# Shaping a nanobody against a dioxygenase ferredoxin subunit

The target is the ferredoxin subunit of bifunctional 3-phenylpropionate/cinnamic acid dioxygenase: MLEVCALAELPAGERRTVAWEGTEIGVFNCDGEILAIEDVCTHDGASLGDGPLDTGACTVECPRHGALFDLRTGAALTLPAYIPVETFPVLVEDGQIKIEVE

The starting binder is a 122-residue nanobody: EVQLVESGGGLVQPGGSLTLSCAASGSISSFNILAWYRQAPGKKRELVAGIFRSGRTFYMDSVKGRFTISRDNAKNSVYLQMNSLRAEDTAVYYCAAIKLPGGRGGDNEEYWGQGTLVTVSS

In silico complex, binder last:
Amino acid sequence: MLEVCALAELPAGERRTVAWEGTEIGVFNCDGEILAIEDVCTHDGASLGDGPLDTGACTVECPRHGALFDLRTGAALTLPAYIPVETFPVLVEDGQIKIEVE
Amino acid sequence: EVQLVESGGGLVQPGGSLTLSCAASGSISSFNILAWYRQAPGKKRELVAGIFRSGRTFYMDSVKGRFTISRDNAKNSVYLQMNSLRAEDTAVYYCAAIKLPGGRGGDNEEYWGQGTLVTVSS
Repeated sequence: MLEVCALAELPAGERRTVAWEGTEIGVFNCDGEILAIEDVCTHDGASLGDGPLDTGACTVECPRHGALFDLRTGAALTLPAYIPVETFPVLVEDGQIKIEVE
Repeated sequence: EVQLVESGGGLVQPGGSLTLSCAASGSISSFNILAWYRQAPGKKRELVAGIFRSGRTFYMDSVKGRFTISRDNAKNSVYLQMNSLRAEDTAVYYCAAIKLPGGRGGDNEEYWGQGTLVTVSS
């Protein structure tokens, strides 16, 4: 398990990145749901954590070309992306956000 | 740079099985995504299945439960087990390896094989 931060440090609508094995994982509080994805757009390599977060749909938009990704499934929802991003299971334990890596 | 060579394609009856192999000229352990695509005549190339560096897999809906992607990093190989084949699975199948930039904006690196033909016909 990879430690992220206290739940209180990630309020609704906020995001954080953590480094893992040469990549970054984006961790998002989508209206109370804590979701984690590999934070790289599969179309163009832009950092997804720099793009708009839609908490109603729980999507993030690639800042370079506007591809949308579902934070729950990692699915690429719009062109130009068609390859999903990796998602990571999230555990909130004793007020601490953790993610399962491998 | 890596070169990818697919094999295992051929003619098979509906309901049959095939295993596709993709041999890489070098290490595949650093690629973020290894995937199989297919392209039927007159159609757009489509994603079939993929496997992340973590070993987690994903599939298009029409092949879930019938196809299984796997990898063997020691043999630098990617496999696609295709069961319960249907006529609509007829296509050229391509192996792809995708390297994402490590935590900074940049361009993805994509490597593609030349393809192997799968024909499902009675």

The site mixes acidic and nonpolar surfaces. The binder's CDR2 loop lies along target Pro84 to Glu86, CDR1 meets target Glu38 and Ile83, and CDR3 covers the target loop from Val40 to Gly45. The binder's framework rests against target Tyr82 and Ile83. Numbering is sequential along each chain and follows no antibody scheme.

All structures and outcomes here are computed, and none has been confirmed by experiment. Each design is made from, and compared with, the best so far, called the reference. Mutations are always in the binder.

## CDR2 and its neighboring loops

What happens when F52K puts a lysine in CDR2?

Result: The calculation disfavors it. Binder Phe52 lies against target Pro84, Val85 and Glu86, while the lysine design has no reliable predicted placement. A positive charge near the glutamate apparently cannot replace the nonpolar contact.

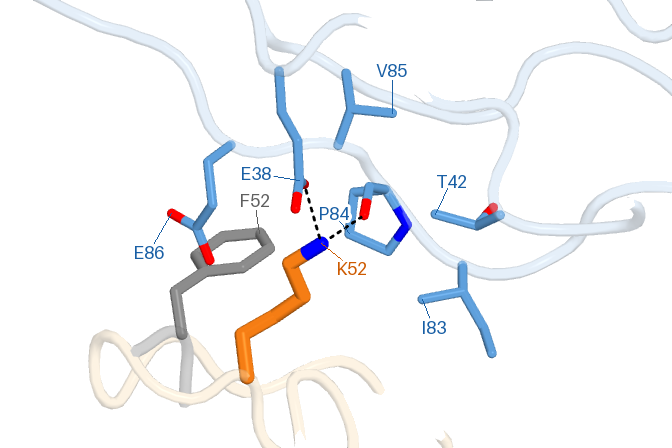
F52K is shown with target Pro84, Val85 and Glu86, with the old side chain gray, the new one orange and target residues blue. In every panel, a dashed line is a polar contact in that particular model; a bond that most other predictions lack is treated as absent in the text.

How does F58Y, which adds a hydroxyl to a CDR2 ring, fare?

Result: It is disfavored. Binder Phe58 rests on target Pro84, and with tyrosine the arrangement of the complex is uncertain. The hydroxyl may be costly to accommodate at this nonpolar contact.

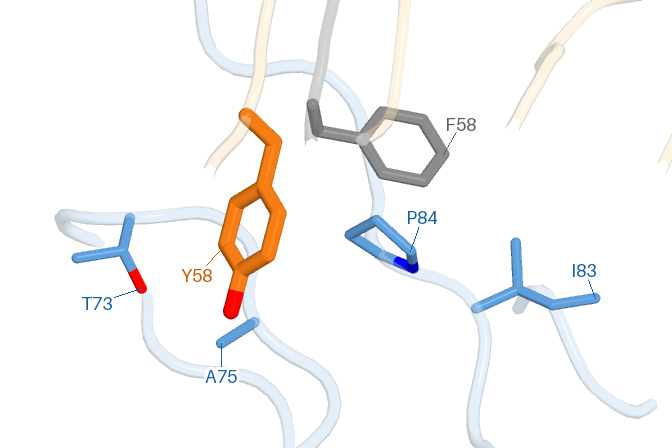
F58Y is shown near target Thr73, Ile83 and Pro84.

What do G106D and N108V do together in CDR3?

Result: The calculation is about indifferent, and the reference stays. Binder position 106 only grazes the target with either residue. Binder Val108 keeps the contact with target Asp44 but loses the hydrogen bonds Asn108 makes to the backbone of target Thr42 and Gly45. Those bonds may be dispensable, unless the mutations offset each other.

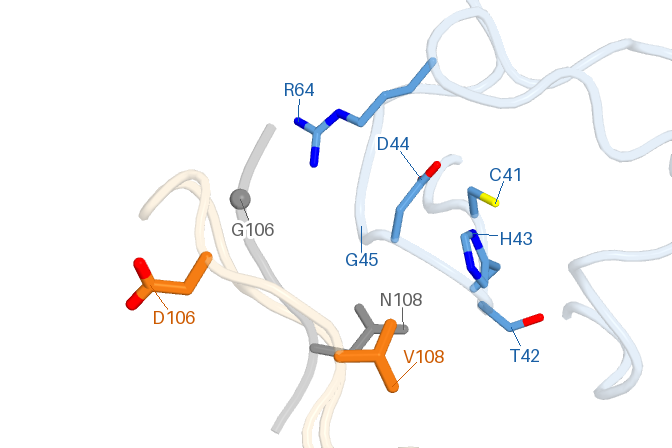
N108V and G106D appear with target Thr42, Asp44, Gly45 and Arg64.

What if R56Y trades a CDR2 charge for a ring?

Result: This design is disfavored. Binder Arg56 forms a salt bridge with target Glu86, which a neutral tyrosine cannot do. That loss is a plausible cause, though the new contacts cannot be trusted.

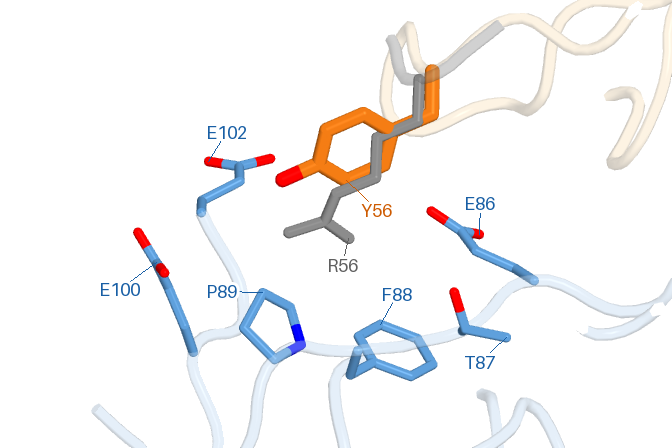
R56Y is shown beside target Glu86, Phe88 and Glu102.

How does F52K fare when paired with L100V in CDR3?

Result: The pair is disfavored by the calculation. Besides removing the CDR2 ring, it shortens binder Leu100, which touches target Val40 and Thr42. No dependable complex emerges, and since F52K is disfavored alone, the valine's effect is unknown.

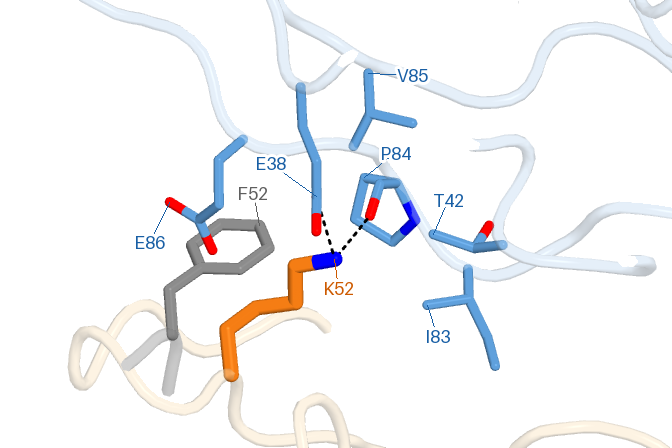
F52K is drawn with target Ile83, Pro84, Val85 and Glu86.

What follows from N32H in CDR1?

Result: The calculation disfavors the mutation. Binder Asn32 hydrogen-bonds to target Glu38. The bulkier histidine may not reproduce that geometry, but its placement is too uncertain to tell.

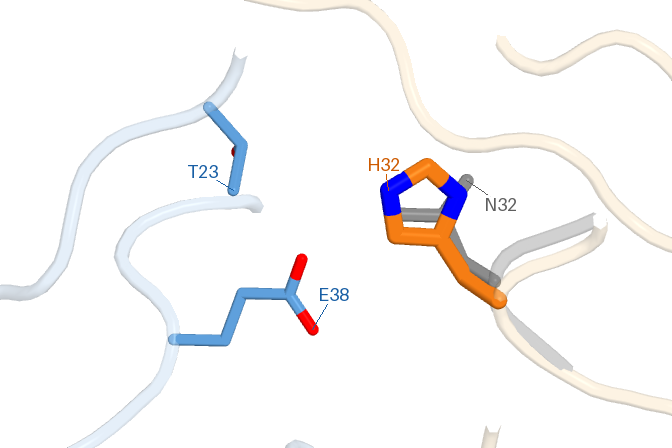
N32H appears with target Thr23 and Glu38.

What about F52M in CDR2 with G103P in CDR3?

Result: The combination is disfavored. Flexible methionine replaces the ring over target Pro84 to Glu86, and rigid proline replaces binder Gly103, which brushes target Gly22 and Glu24. The docking is unresolved, and either mutation could be responsible.

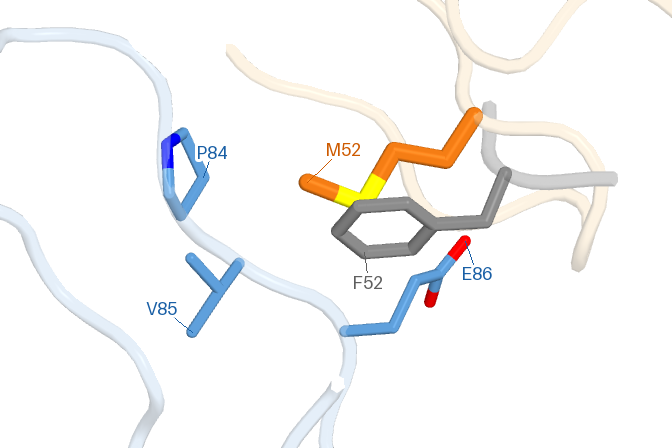
F52M is shown against target Pro84, Val85 and Glu86.

How do R53S in CDR2 and G103Y in CDR3 compare with the reference?

Result: They are strongly disfavored, with no reliable placement. Serine probably cannot reach the backbone of target Glu21, to which binder Arg53 hydrogen-bonds. Tyrosine might also crowd target Gly22 and Glu24, and the two effects cannot be separated.

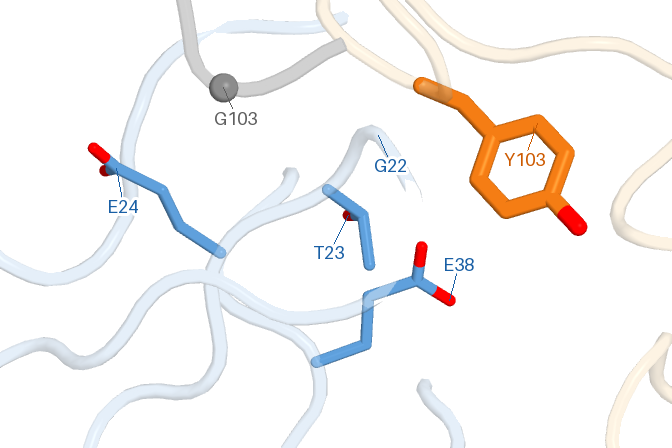
G103Y, laid onto the reference's pose, is shown near target Gly22, Thr23 and Glu24.

## The patches around target Glu86 and Asp44

What happens when S54K in CDR2 and N108W in CDR3 enlarge two side chains?

Result: The calculation favors this design, and both mutations pass into the new reference. Binder Ser54 hydrogen-bonds to target Glu86, whereas Lys54 makes a backbone hydrogen bond with it and lies against target Trp20, Glu86 and Phe88. Binder Trp108 gives up the asparagine's hydrogen bonds and spreads across target Thr42, His43 and Asp44. Broader packing may explain the gain, though neither mutation is isolated.

Elsewhere, binder Tyr37 switches from packing to hydrogen bonding with target Tyr82, binder Leu47 reaches that same tyrosine, and binder Arg53 meets target Trp20. Binder Arg56 loses its salt bridge, and binder Leu100 leaves target Thr42.

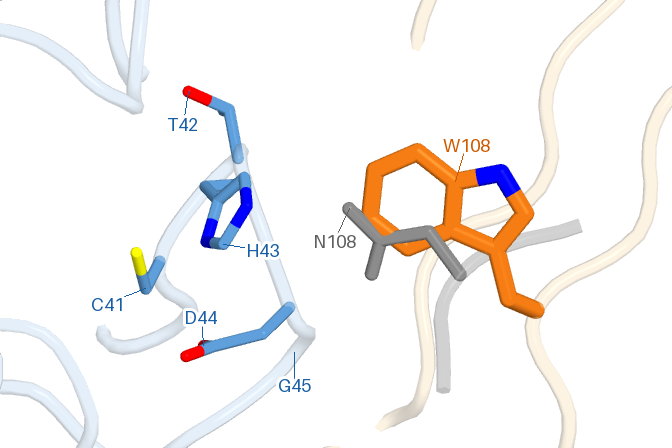
N108W is shown along target Cys41 to Gly45.

What do I33V in CDR1 and W108T in CDR3 do?

Result: Together they are strongly disfavored. Binder Ile33 only skims target Ile83 in this reference, while binder Trp108 covers target Thr42 to Asp44. Losing the large ring is a plausible cause, but the mutations come together and the new geometry is uncertain.

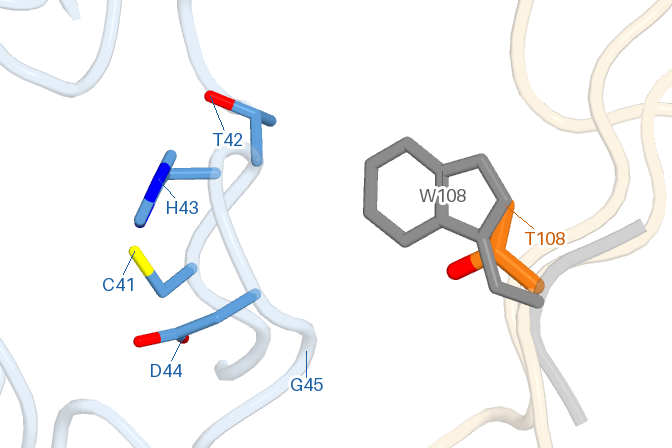
W108T, overlaid on the reference's pose, appears with target Thr42, His43 and Asp44.

What if R53S accompanies W108N, which restores the starting asparagine?

Result: The calculation strongly disfavors this pair. It removes both the arginine lying on target Trp20 and the tryptophan covering target Thr42 to Asp44. The smaller polar replacements may leave both patches uncovered, although no trustworthy structure shows this.

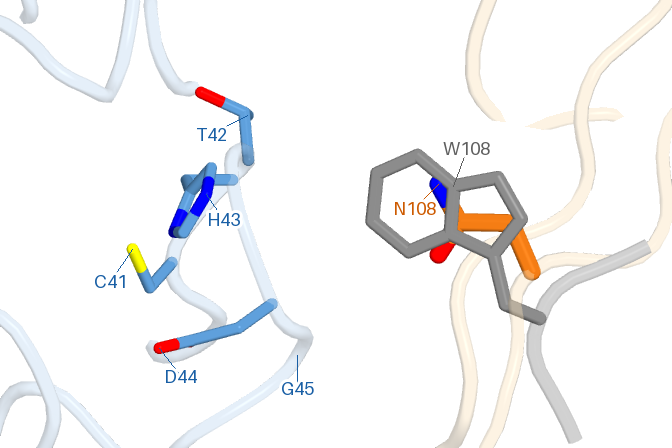
W108N, placed on the reference's pose, appears with target Cys41 to Gly45.

How do the adjacent CDR2 mutations R53S and K54G fare?

Result: They are strongly disfavored, and the binder's position becomes uncertain. The long side chains that meet target Trp20, Glu86 and Phe88 are gone, and glycine may loosen the loop. R53S again comes with a partner, so its own cost is unknown.

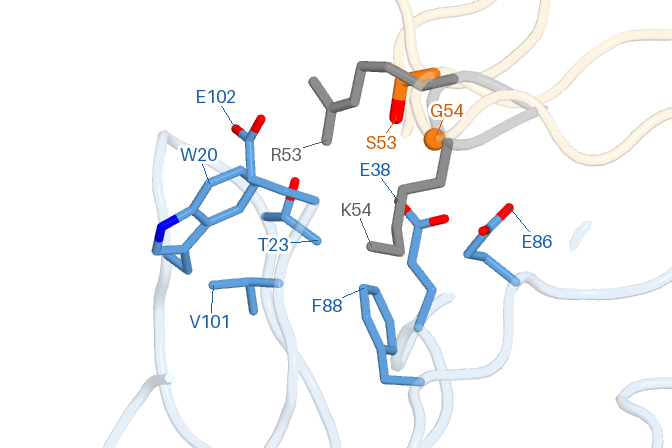
K54G and R53S are shown with target Trp20, Glu86 and Phe88.

## Along target Pro84 to Phe88

What comes of F52L, which replaces a CDR2 ring with a branched side chain?

Result: It is favored by the calculation and joins the reference. Binder Leu52 keeps the contacts with target Pro84 and Glu86 but drops Val85. Binder Ile33 now settles on target Ile83, and binder Arg56 on target Pro84. A compact nonpolar residue may let its neighbors fit more closely, without the charge that lysine brings.

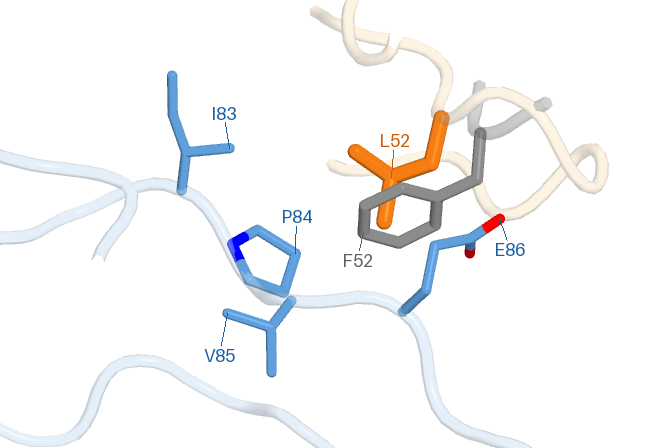
F52L is drawn beside target Ile83 to Glu86.

What happens with K54S in CDR2 and P101A in CDR3?

Result: This design is strongly disfavored and has no dependable placement. Serine lacks the reach of binder Lys54 across target Glu86 and Phe88. Alanine replaces binder Pro101, which sits on target Gly45 and may stiffen CDR3. Either loss could matter.

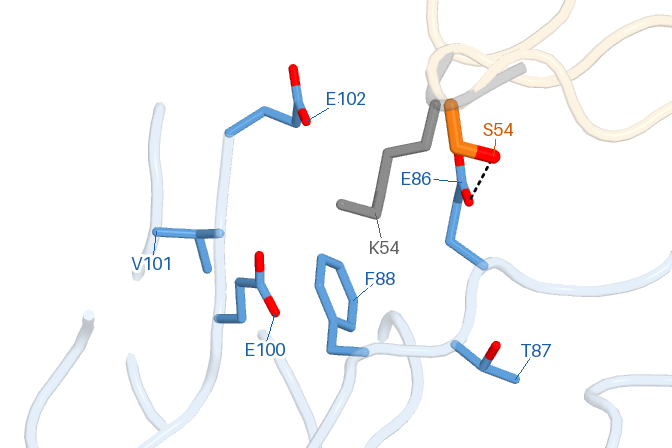
K54S appears with target Glu86, Phe88 and Glu100 to Glu102.

And what does K54A do alone?

Result: The calculation strongly disfavors it. Alanine could in principle keep a backbone hydrogen bond with target Glu86, but it is too short to span target Glu86 and Phe88. Although the new contacts are uncertain, this single mutation points to the lysine side chain, probably its length and perhaps its charge on an acidic surface.

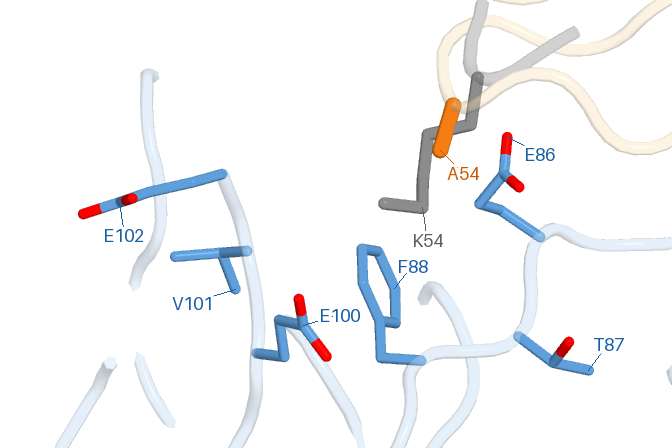
K54A is shown near target Glu86, Phe88 and Val101.

## Around target Glu38, Ile83 and Pro84

What if I33W in CDR1 and L100W in CDR3 introduce two tryptophans?

Result: The pair is favored and becomes part of the reference. Binder Trp33 touches target Pro84 as well as Ile83. Where binder Leu100 meets only target Val40, Trp100 lies against target Glu38, Val40, Thr42 and Ile83 and hydrogen-bonds to Glu38. Tryptophan's broad ring and NH donor seem suited to this mixed surface, though the credit cannot be divided.

Binder Tyr37 also regains its packing against target Tyr82. In exchange, binder Asn32 loses its bond to target Glu38, binder Leu52 leaves target Pro84, and binder Arg53 leaves target Trp20.

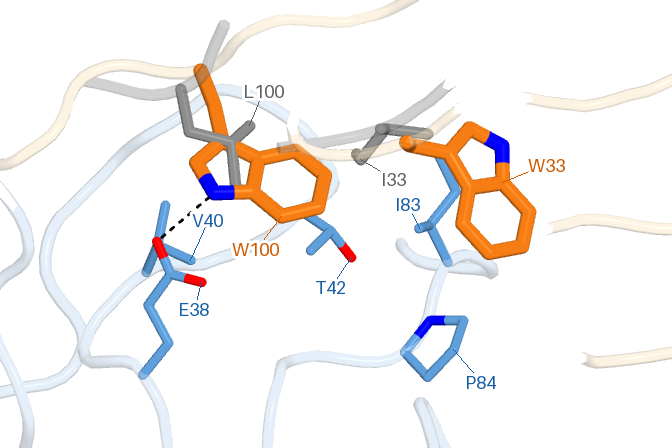
L100W and I33W are shown with target Glu38, Val40, Thr42, Ile83 and Pro84.

How does CDR2 respond to L52F together with T57A?

Result: The design is strongly disfavored. Binder Phe52 touches target Pro84 and Val85 in addition to Glu86, while binder position 57 has no stable contact before or after. The whole binder shifts. Its Tyr37 bonds to the backbone of target Tyr82 instead of the side chain, its Leu47 moves from target Tyr82 to Pro84, its Lys54 gains target Trp20, and its Arg53 loses a backbone hydrogen bond with target Glu86. The ring may fit poorly alongside the new tryptophans, or T57A may alter the loop.

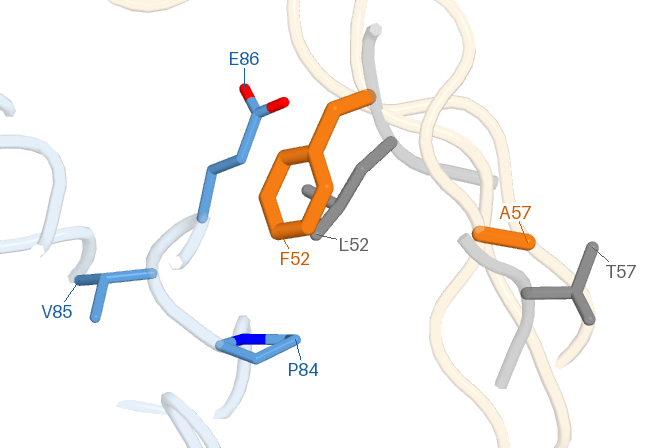
L52F and T57A appear with target Pro84, Val85 and Glu86.

What does W100H, a smaller ring in CDR3, do?

Result: It is strongly disfavored by the calculation. Binder His100 still hydrogen-bonds to target Glu38, but its packing shrinks to target Val40 alone. Binder Asn32 and Leu52 recover their contacts with target Glu38 and Pro84, while binder Leu47, Lys54 and Trp108 lose target Tyr82, Phe88 and His43, respectively. Since the hydrogen bond survives, the tryptophan's breadth is probably what matters.

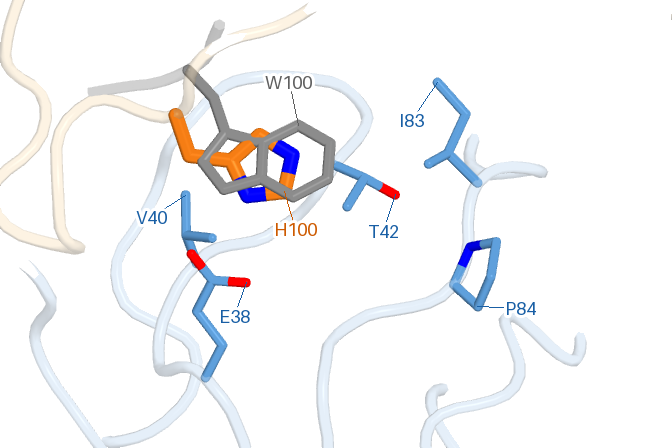
W100H is drawn with target Glu38, Val40, Thr42 and Ile83.

## The whole interface

The best design carries I33W, F52L, S54K, L100W and N108W: EVQLVESGGGLVQPGGSLTLSCAASGSISSFNWLAWYRQAPGKKRELVAGILRKGRTFYMDSVKGRFTISRDNAKNSVYLQMNSLRAEDTAVYYCAAIKWPGGRGGDWEEYWGQGTLVTVSS

The calculation strongly favors it over the starting nanobody, and its interface is predicted with confidence.

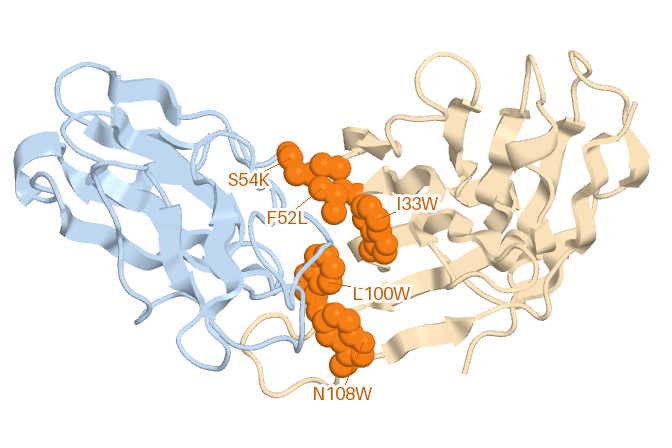
The final complex shows the target in pale blue and the binder in pale orange, with side chains that differ from the start as orange spheres.

The predictions favor broad side chains that cover this target while meeting its acidic groups. The clearest cases, each tested by a single mutation, are binder Trp100, spanning target Glu38, Val40, Thr42 and Ile83, and binder Lys54, lying along target Glu86 and Phe88 and bonding to the backbone of target Val101. Binder Trp33 over target Ile83 and Pro84, and binder Trp108 over target Thr42 to Gly45, fit the same pattern, though each is tested only alongside another mutation.

At binder position 52, the predictions instead favor compact, nonpolar leucine. They also support keeping binder Phe58 on target Pro84. Binder Tyr37 and Leu47 on target Tyr82, binder Arg53 at target Glu86, binder Arg56 at the backbone of target Thr73 and binder Pro101 on target Gly45 complete the modelled interface.

In the binder backgrounds tested, the predictions argue against shrinking positions 54 or 100, and against lysine at 52, histidine at 32 and tyrosine at 56 or 58. Replacing binder Arg53, Pro101, Gly103 or Trp108 also calls for caution, although that evidence comes only from paired mutations.